# Tuning a nanobody against a FeoA-like domain

The target is a ferrous iron transporter FeoA-like domain-containing protein from Planctomycetota, possibly just one domain of it.

Target sequence: MENIVPMELMAAGEVGHVVQVDGSPEVVHRLAEMGLREQVRVMMVQPGRPCIVAVGDHRLSLRMDDEAEILVALTVIP

The binder is a 120-residue nanobody, numbered sequentially rather than by an antibody scheme.

Starting sequence: EVQLVESGGGLVQAGGSLRLSCAASGFIDNIQLTTWYRQAPGKEREWVAAITRRGRLYYADSVKGRFTISRDNSKNTVYLQMNSLKPEDTAVYYCNVAKRLPGGNLRQYWGQGTQVTVSS

In silico complex, binder last:
């Protein structure tokens, strides 16, 4: 049974995969180019504003004011 | 600890509307996310819409523009307004609450579900 959470509510160290990326077309396109798109595995490194998330071998800093709304299905249970 | 009661399901013709309610009671502090799921016969359960503690709204692509999730904090109730219903929306609809416990663990609670049937 999947736990669905907004990325902003992930705790540090939690892992999941992206179920939805929403925002301006420009921001969504930029995030997809950096690898943040549906079904991609992500880990929350540092919650906050901005938050830092790991995608593959890269870390992305996301500024929540006008960036994106991202929904994640958590895949790791403690 | 948390009890969820769904209501508002029923039989409706295609193109019609229904409003589902999910009333929460018990230890409802620190609810992080309330999500509507649905399960049609022979299919896996799927999420439909969600509302966060701070009021951000999320929708599955299949329902965007037709369904609206909302919350009335004075009644501890989350609603799903379903417009322009299609036979494909026929399912049992479940309310789910995700609550974060001290220590960071996420605990889920489920209602018993309410049947929605859309006839053509």
């Amino acid at each position: 049974m999947e736990n669905i959470v907004p990325m902003e509510l992930m705790a540090a160290g939690e892992v999941g995969h992206v179920v939805q990326v929403d925002g301006s077309p420009e921001v969504v396109h930029r995030l997809a180019e950096m690898g943040l798109r549906e079904q991609v595995r992500v880990m929350m490194v540092q919650p906050g504003r901005p938050c830092i998330v790991a995608v593959g071998d890269h870390r992305l800093s996301l500024r929540m004011d006008d960036e994106a709304e991202i929904l994640v299905a958590l895949t790791v249970i403690p | 600890e948390v009890q969820l009661v769904e209501s508002g399901g029923g039989l409706v013709q295609a193109g019609g509307s229904l409003r589902l309610s999910c009333a929460a009671s018990g230890f409802i502090d620190n609810i992080q996310l309330t999500t509507w799921y649905r399960q049609a016969p022979g299919k896996e359960r799927e999420w439909v819409a969600a509302i966060t503690r701070r009021g951000r709204l999320y929708y599955a692509d299949s329902v965007k523009g037709r369904f609206t999730i909302s919350r009335d904090n004075s009644k501890n109730t989350v609603y799903l307004q379903m417009n322009s219903l299609k036979p494909e929306d026929t399912a049992v609809y479940y309310c789910n609450v995700a609550k974060r416990l001290p220590g960071g663990n996420l605990r889920q609670y489920w209602g018993q579900g309410t049947q929605v049937t859309v006839s053509s």

The site spans the target's N-terminal stretch, from Met1 to Leu9, and a strand carrying Glu69 and Leu71. All structures and binding effects here are computed, not measured. Each mutant is built on and compared with the reference, the best design so far.

## Mutant 1

Binder Leu33 in CDR1 rests on target Pro6, Arg56 in CDR2 forms a salt bridge with target Glu69, and Leu106 in CDR3 grazes target Val5 and Leu74. Do Leu33→Arg, Arg56→Val and Leu106→Asp weaken or strengthen predicted binding?

Result: They weaken it, and no reliable pose emerges. Losing a salt bridge or putting charges beside nonpolar residues could each be responsible.

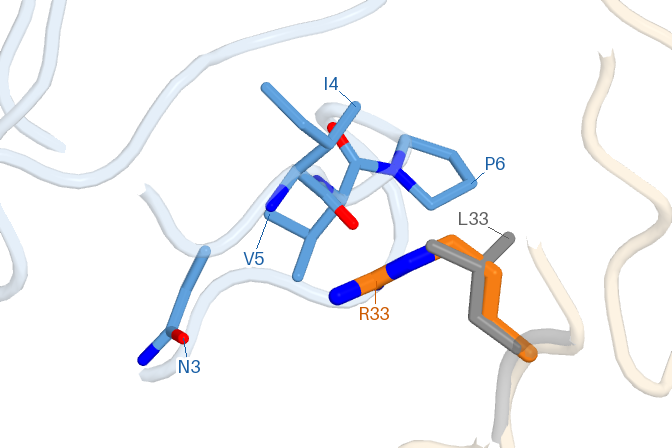
Leu33→Arg overlaid on the reference pose near target Ile4, Val5 and Pro6, with the old side chain gray, the new one orange and target residues blue. Dashes in these pictures mark polar contacts in a single prediction; the text goes by what most predictions agree on, which may be fewer bonds.

## Mutant 2

Binder Thr52 in CDR2 lies against target Pro6. Is Thr52→His likely to strengthen binding?

Result: No, it is predicted to be neutral. Histidine touches target Asp22 instead, apparently trading one contact for another of similar worth. Thr52 stays.

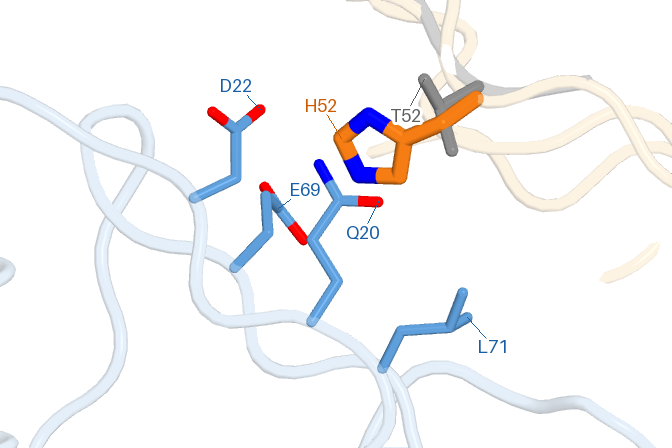
Thr52→His near target Gln20, Asp22, Glu69 and Leu71.

## Mutant 3

Binder Leu57 in CDR2 brushes target Glu69. In CDR3, Arg100 pairs with target Glu14 and hydrogen-bonds to the Leu9 backbone, while Gln108 hydrogen-bonds to target Asn3. Do Leu57→Met, Arg100→Gln and Gln108→Ala compromise predicted binding?

Result: Yes, and the binder's placement becomes uncertain. Glutamine cannot form a salt bridge, nor alanine a side-chain hydrogen bond, but their costs cannot be separated.

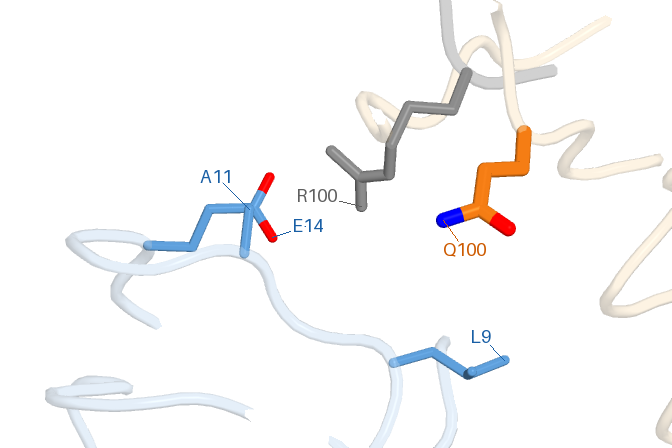
Arg100→Gln near target Leu9, Ala11 and Glu14.

## Mutant 4

Binder Leu33, Leu57 and Arg100 still meet target Pro6, Glu69 and the Leu9–Glu14 region, respectively. With Leu33→Gly, Leu57→His and Arg100→His, does predicted binding go down?

Result: Yes, it drops, with no dependable pose. Glycine has no side chain to cover the proline, and mostly uncharged histidine is a poor substitute for arginine; either could contribute.

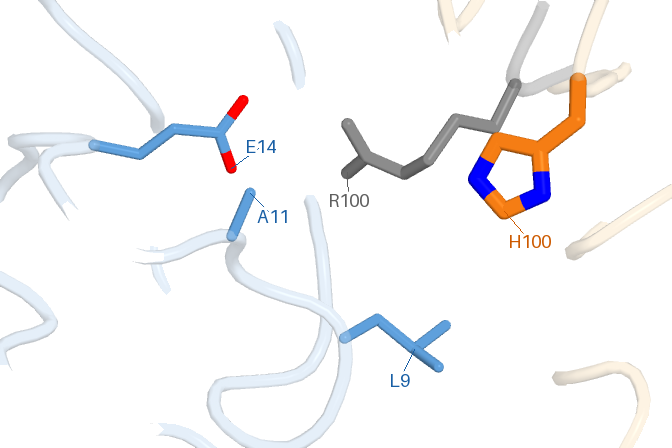
Arg100→His overlaid on the reference pose near target Leu9, Ala11 and Glu14.

## Mutant 5

Binder Gln108 lies against target Asn3 and hydrogen-bonds to it. Is Gln108→Tyr a predicted gain, loss or wash?

Result: A large gain. The ring covers target Asn3 and Val5, and the pose shifts. Binder Gln32 now meets target Leu9, Trp47 meets target Gln20, and Lys64 pairs with target Asp22. The broader side chain probably helps both directly and by reseating the nanobody. This mutant becomes the reference.

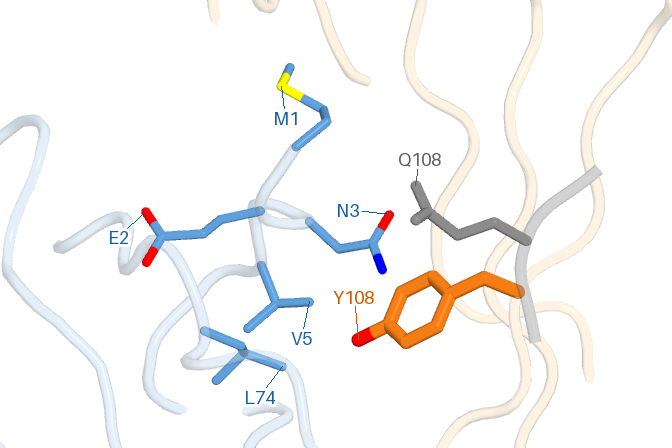
Gln108→Tyr near target Met1, Asn3, Val5 and Leu74.

## Mutant 6

Binder Tyr58 in CDR2 covers target Pro6, Glu69 and Leu71. Arg100 bonds to the target's Leu9 backbone, and Tyr108 lies on target Asn3 and Val5. Do Tyr58→Thr, Arg100→Tyr and Tyr108→His weaken or strengthen predicted binding?

Result: They weaken it greatly, leaving no trustworthy pose. Shrinking two packing residues at once is a plausible cause, as is removing the arginine.

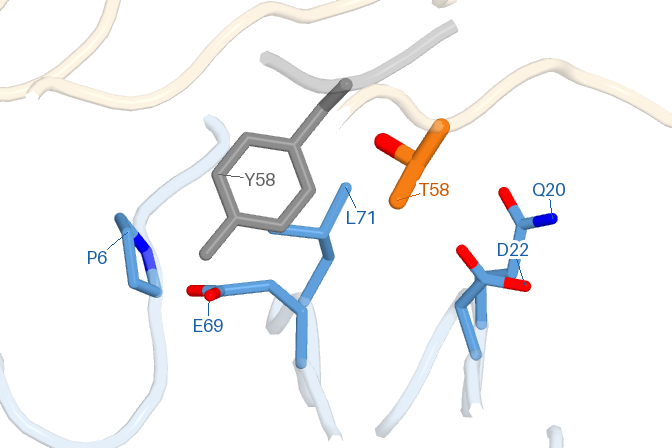
Tyr58→Thr near target Pro6, Glu69 and Leu71.

## Mutant 7

Binder Arg54 in CDR2 sits near the like charge of target Arg49, while Tyr58 and Tyr108 pack as before. Are Arg54→Trp, Tyr58→Leu and Tyr108→Phe likely to strengthen binding?

Result: No, together they are predicted to be neutral. Trp54 reaches target Glu8 and Leu9, Leu58 keeps tyrosine's partners, and Phe108 adds target Leu74. Elsewhere, binder Asp61 nears the like charge of target Asp22, so gains and costs may cancel. The reference stands.

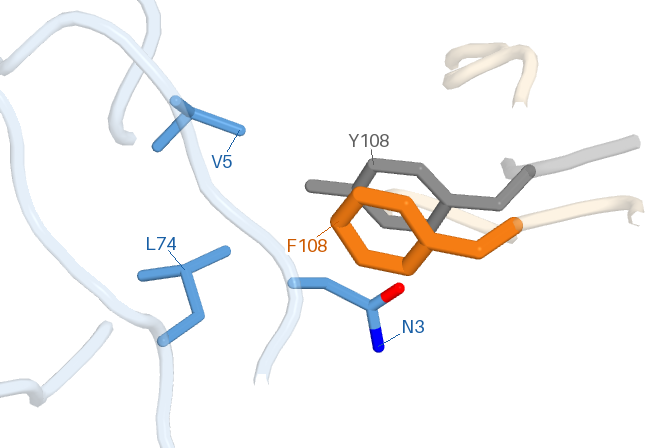
Tyr108→Phe near target Asn3, Val5 and Leu74.

## Mutant 8

Binder Tyr58 still rests on target Pro6, Glu69 and Leu71. Does Tyr58→Trp compromise predicted binding?

Result: No, it improves it. Tryptophan leaves Pro6 but spans target Gln20, Asp22, Glu69, Ile70 and Leu71. Binder Arg56 takes over the salt bridge to target Asp22 from Lys64. The double ring seems wide enough to cover both strand segments. This is the new reference.

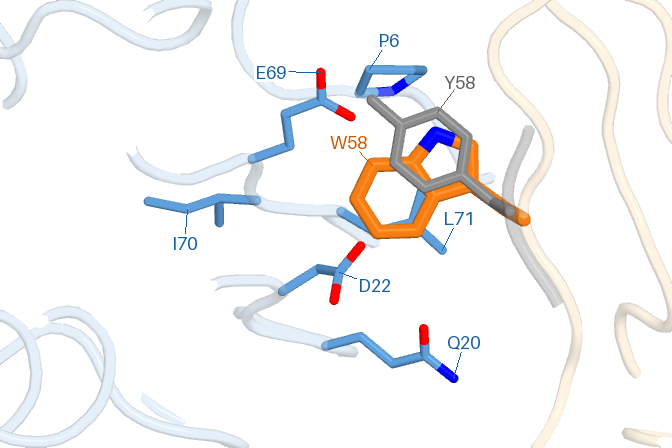
Tyr58→Trp near target Gln20, Asp22, Glu69, Ile70 and Leu71.

## Mutant 9

Binder Arg54 now has no lasting contact, Arg56 bridges target Asp22 and Glu69, and Asn96 in CDR3 only skims target Asn3. With Arg54→Ser, Arg56→Lys and Asn96→Arg, does predicted binding go down?

Result: No, it goes up. Ser54 stays free, Lys56 keeps both salt bridges, and Arg96 hydrogen-bonds to target Asn3 and the Ile4 backbone. Binder Tyr37 and Glu44 gain bonds to the backbone of target Glu2 and Met1, respectively, though Tyr108 stops packing against Asn3. A firmer hold on the N-terminus may explain the gain, but no replacement is isolated. All three enter the reference.

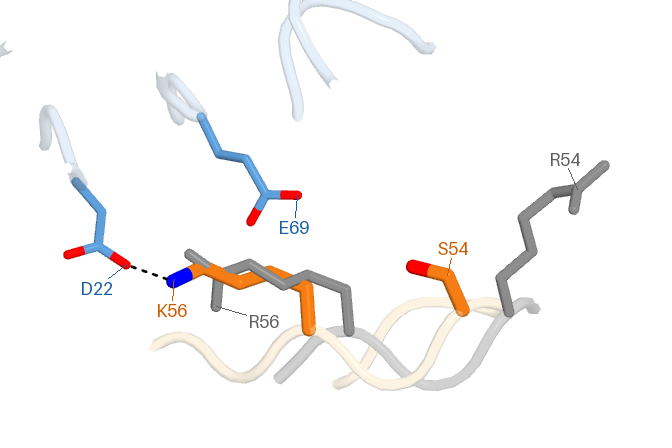
Arg56→Lys and Arg54→Ser, with target Asp22 and Glu69.

## Mutant 10

Binder Leu106 makes only glancing contact with target Val5 and Leu9. Is Leu106→Gly a predicted gain, loss or wash?

Result: A large loss. The pose shifts, binder Thr35 leaves target Ile4, and Tyr37 trades target Met1 and Glu2 for Asn3. Leucine's own contacts hardly explain this; glycine may loosen the CDR3 loop.

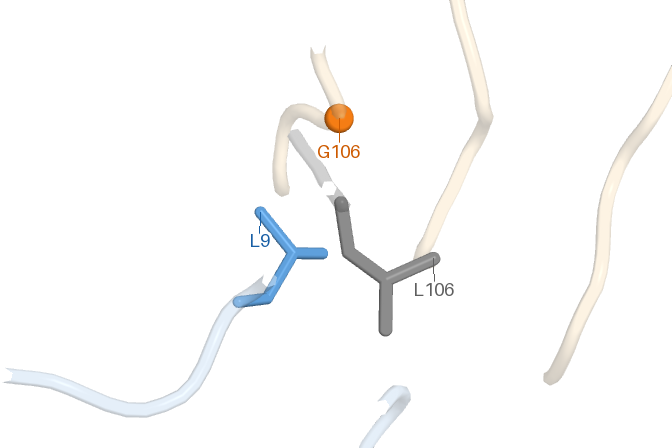
Leu106→Gly near target Leu9, with the reference overlaid on the mutant's pose.

## Mutant 11

Binder Arg96 hydrogen-bonds to target Asn3 and the Ile4 backbone. Does Arg96→Gln weaken or strengthen predicted binding?

Result: Neither; it holds steady. Glutamine keeps the Asn3 bond and binder Tyr108 regains its packing there, while backbone bonds to target Met1, Glu2 and Ile4 disappear. Positive charge therefore seems optional here. Arg96 stays.

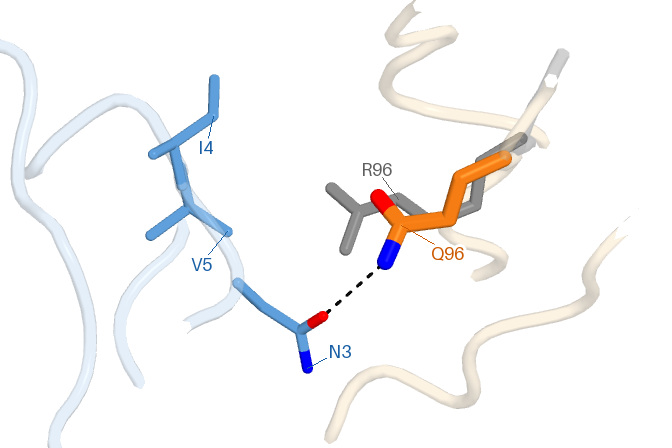
Arg96→Gln near target Asn3, Ile4 and Val5.

## Mutant 12

Binder Arg96 and Tyr108 both hydrogen-bond to target Asn3, and Leu106 grazes target Val5 and Leu9. Are Arg96→Lys, Leu106→His and Tyr108→Phe likely to strengthen binding?

Result: No, they are predicted to weaken it sharply. Lys96 keeps the Asn3 bond, His106 engages target Leu9, and Phe108 lies on target Asn3 and Val5, with no hydroxyl to bond. However, binder Tyr37 and Glu44 lose contacts with target Met1, and Trp47 leaves target Gln20. These framework losses may outweigh the local gains, though no single culprit is evident.

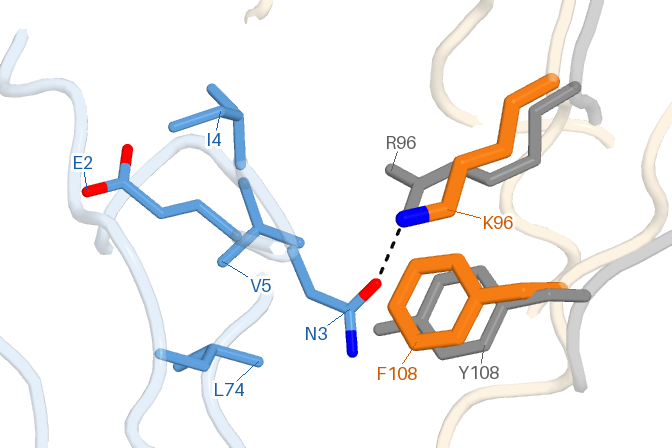
Arg96→Lys and Tyr108→Phe near target Asn3, Ile4, Val5 and Leu74.

## Mutant 13

Binder Thr35 in CDR1 presses on target Ile4, Ala50 in CDR2 just reaches it, and Trp58 spans the patch around target Gln20 and Leu71. Do Thr35→Ala, Ala50→Tyr and Trp58→Tyr compromise predicted binding?

Result: Yes, severely, and no convincing pose remains. Two packing residues shrink while a bulky ring may crowd Ile4; any of these could matter.

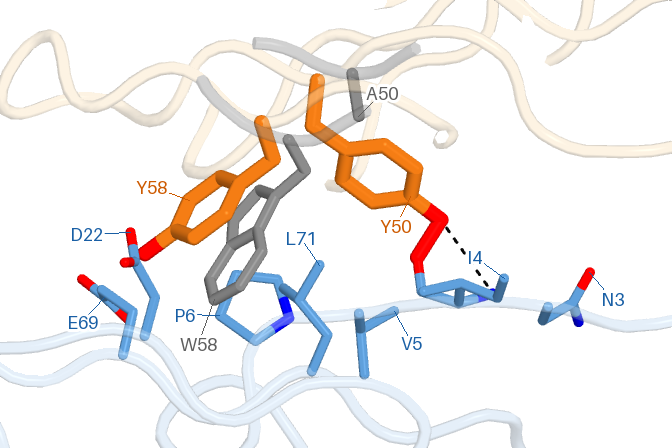
Trp58→Tyr and Ala50→Tyr near target Ile4, Pro6, Glu69 and Leu71.

## Mutant 14

Binder Leu33 now covers target Val5 and Pro6. With Leu33→Pro, does predicted binding go down?

Result: Yes, steeply, and the pose becomes unreliable. Proline is also nonpolar, but it is shorter and constrains the backbone, so it may spoil both the packing and the shape of CDR1.

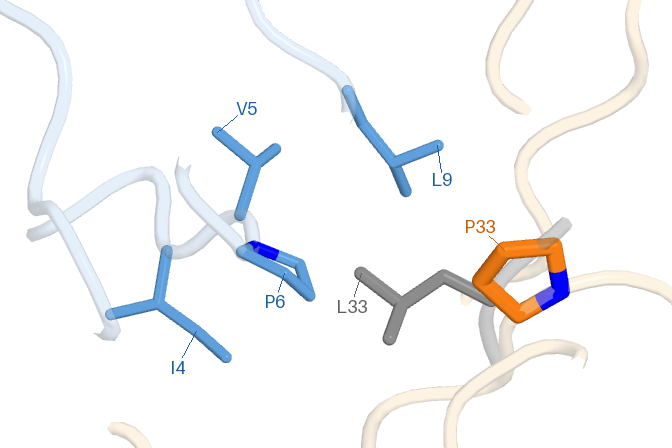
Leu33→Pro overlaid on the reference pose near target Val5, Pro6 and Leu9.

## Mutant 15

Binder Trp58 touches target Gln20, Asp22, Glu69, Ile70 and Leu71. Is Trp58→Tyr alone a predicted gain, loss or wash?

Result: A large loss. Tyrosine returns to target Pro6, Glu69 and Leu71. Binder Lys56 also loses target Asp22, and Trp47 loses target Gln20, suggesting that the larger ring keeps its neighbours in place.

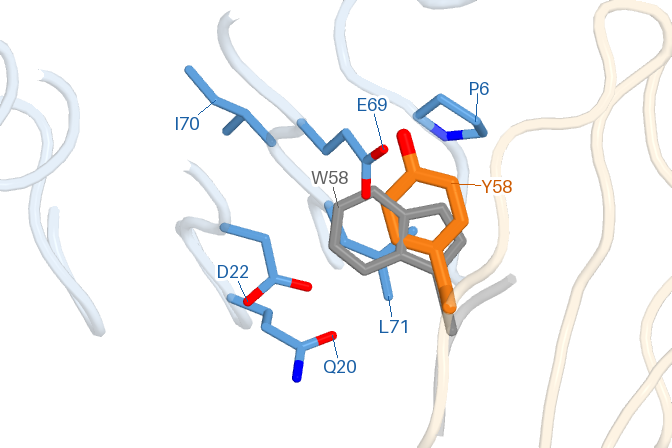
Trp58→Tyr near target Pro6, Gln20, Asp22, Glu69 and Leu71.

## Mutant 16

Binder Gln32 in CDR1 leans on target Leu9. Does Gln32→Met weaken or strengthen predicted binding?

Result: Neither. Methionine makes the same contact, so similar length may matter more here than polarity. Gln32 stays.

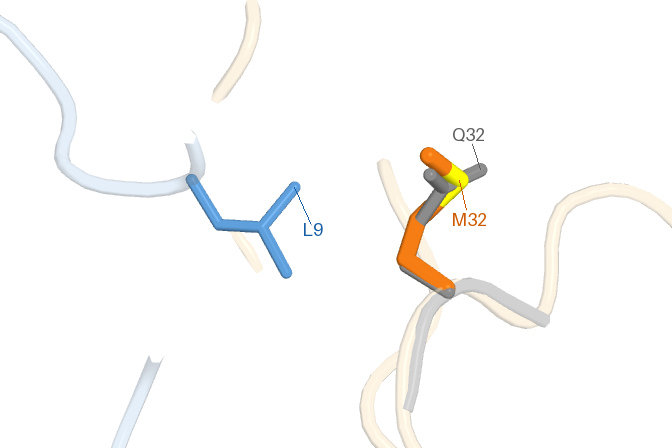
Gln32→Met beside target Leu9.

## Mutant 17

Binder Arg96 still bonds to target Asn3 and the Ile4 backbone. Is Arg96→Gly likely to strengthen binding?

Result: No, it is predicted to weaken it greatly. Glycine makes no lasting contact. Binder Leu33 loses target Val5 and Glu44 loses target Met1, although Tyr108 packs on Asn3 again. Since glutamine is tolerated, the position probably needs a polar side chain that reaches Asn3.

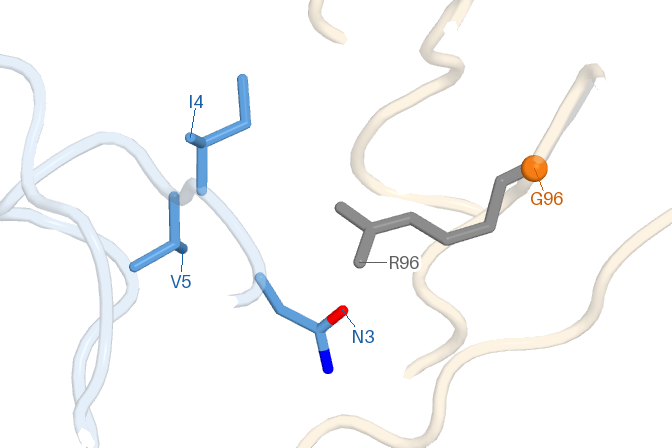
Arg96→Gly near target Asn3, Ile4 and Val5.

## Mutant 18

Binder Trp58 lies across the target's Gln20–Asp22 and Glu69–Leu71 segments. Does Trp58→His compromise predicted binding?

Result: Yes, heavily. Histidine reaches only target Glu69 and Leu71, binder Lys56 loses target Asp22, and Thr35 loses target Ile4. As with tyrosine, a single ring appears too small.

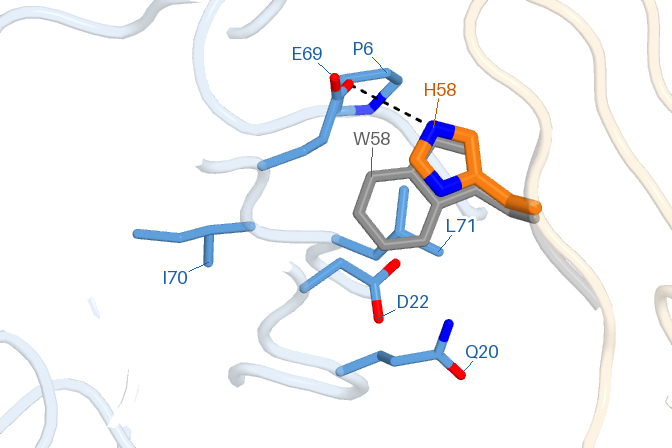
Trp58→His near target Gln20, Asp22, Glu69 and Leu71.

## The best design

Mutant 9 is the best overall, carrying Arg54→Ser, Arg56→Lys, Tyr58→Trp, Asn96→Arg and Gln108→Tyr. It has a confidently modelled interface and is predicted to bind far better than the start.

Final sequence: EVQLVESGGGLVQAGGSLRLSCAASGFIDNIQLTTWYRQAPGKEREWVAAITRSGKLWYADSVKGRFTISRDNSKNTVYLQMNSLKPEDTAVYYCRVAKRLPGGNLRYYWGQGTQVTVSS

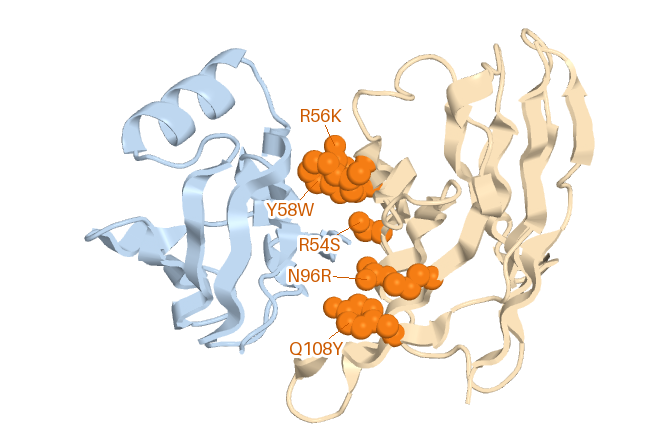
The final complex, with the target pale blue, the binder pale orange and the changed side chains as orange spheres.

## What this target wants

On the strands, the predictions favor tryptophan at binder position 58, spanning target Gln20 to Leu71 across the two segments, with Trp47 alongside. A positive side chain at 56, lysine or arginine, complements target Asp22 and Glu69.

At the target's N-terminus, they favor tyrosine at binder position 108 and arginine or glutamine at 96, both reaching target Asn3. Binder Leu33 covers target Val5 and Pro6, Thr35 meets target Ile4, and the framework's Tyr37, Glu44, Arg45 and Trp110 surround target Met1. Binder positions 32 and 52 tolerate the replacements tried.

The predictions disfavor smaller rings at 58, proline at 33, and glycine at 96 or 106, even though Leu106 makes little direct contact.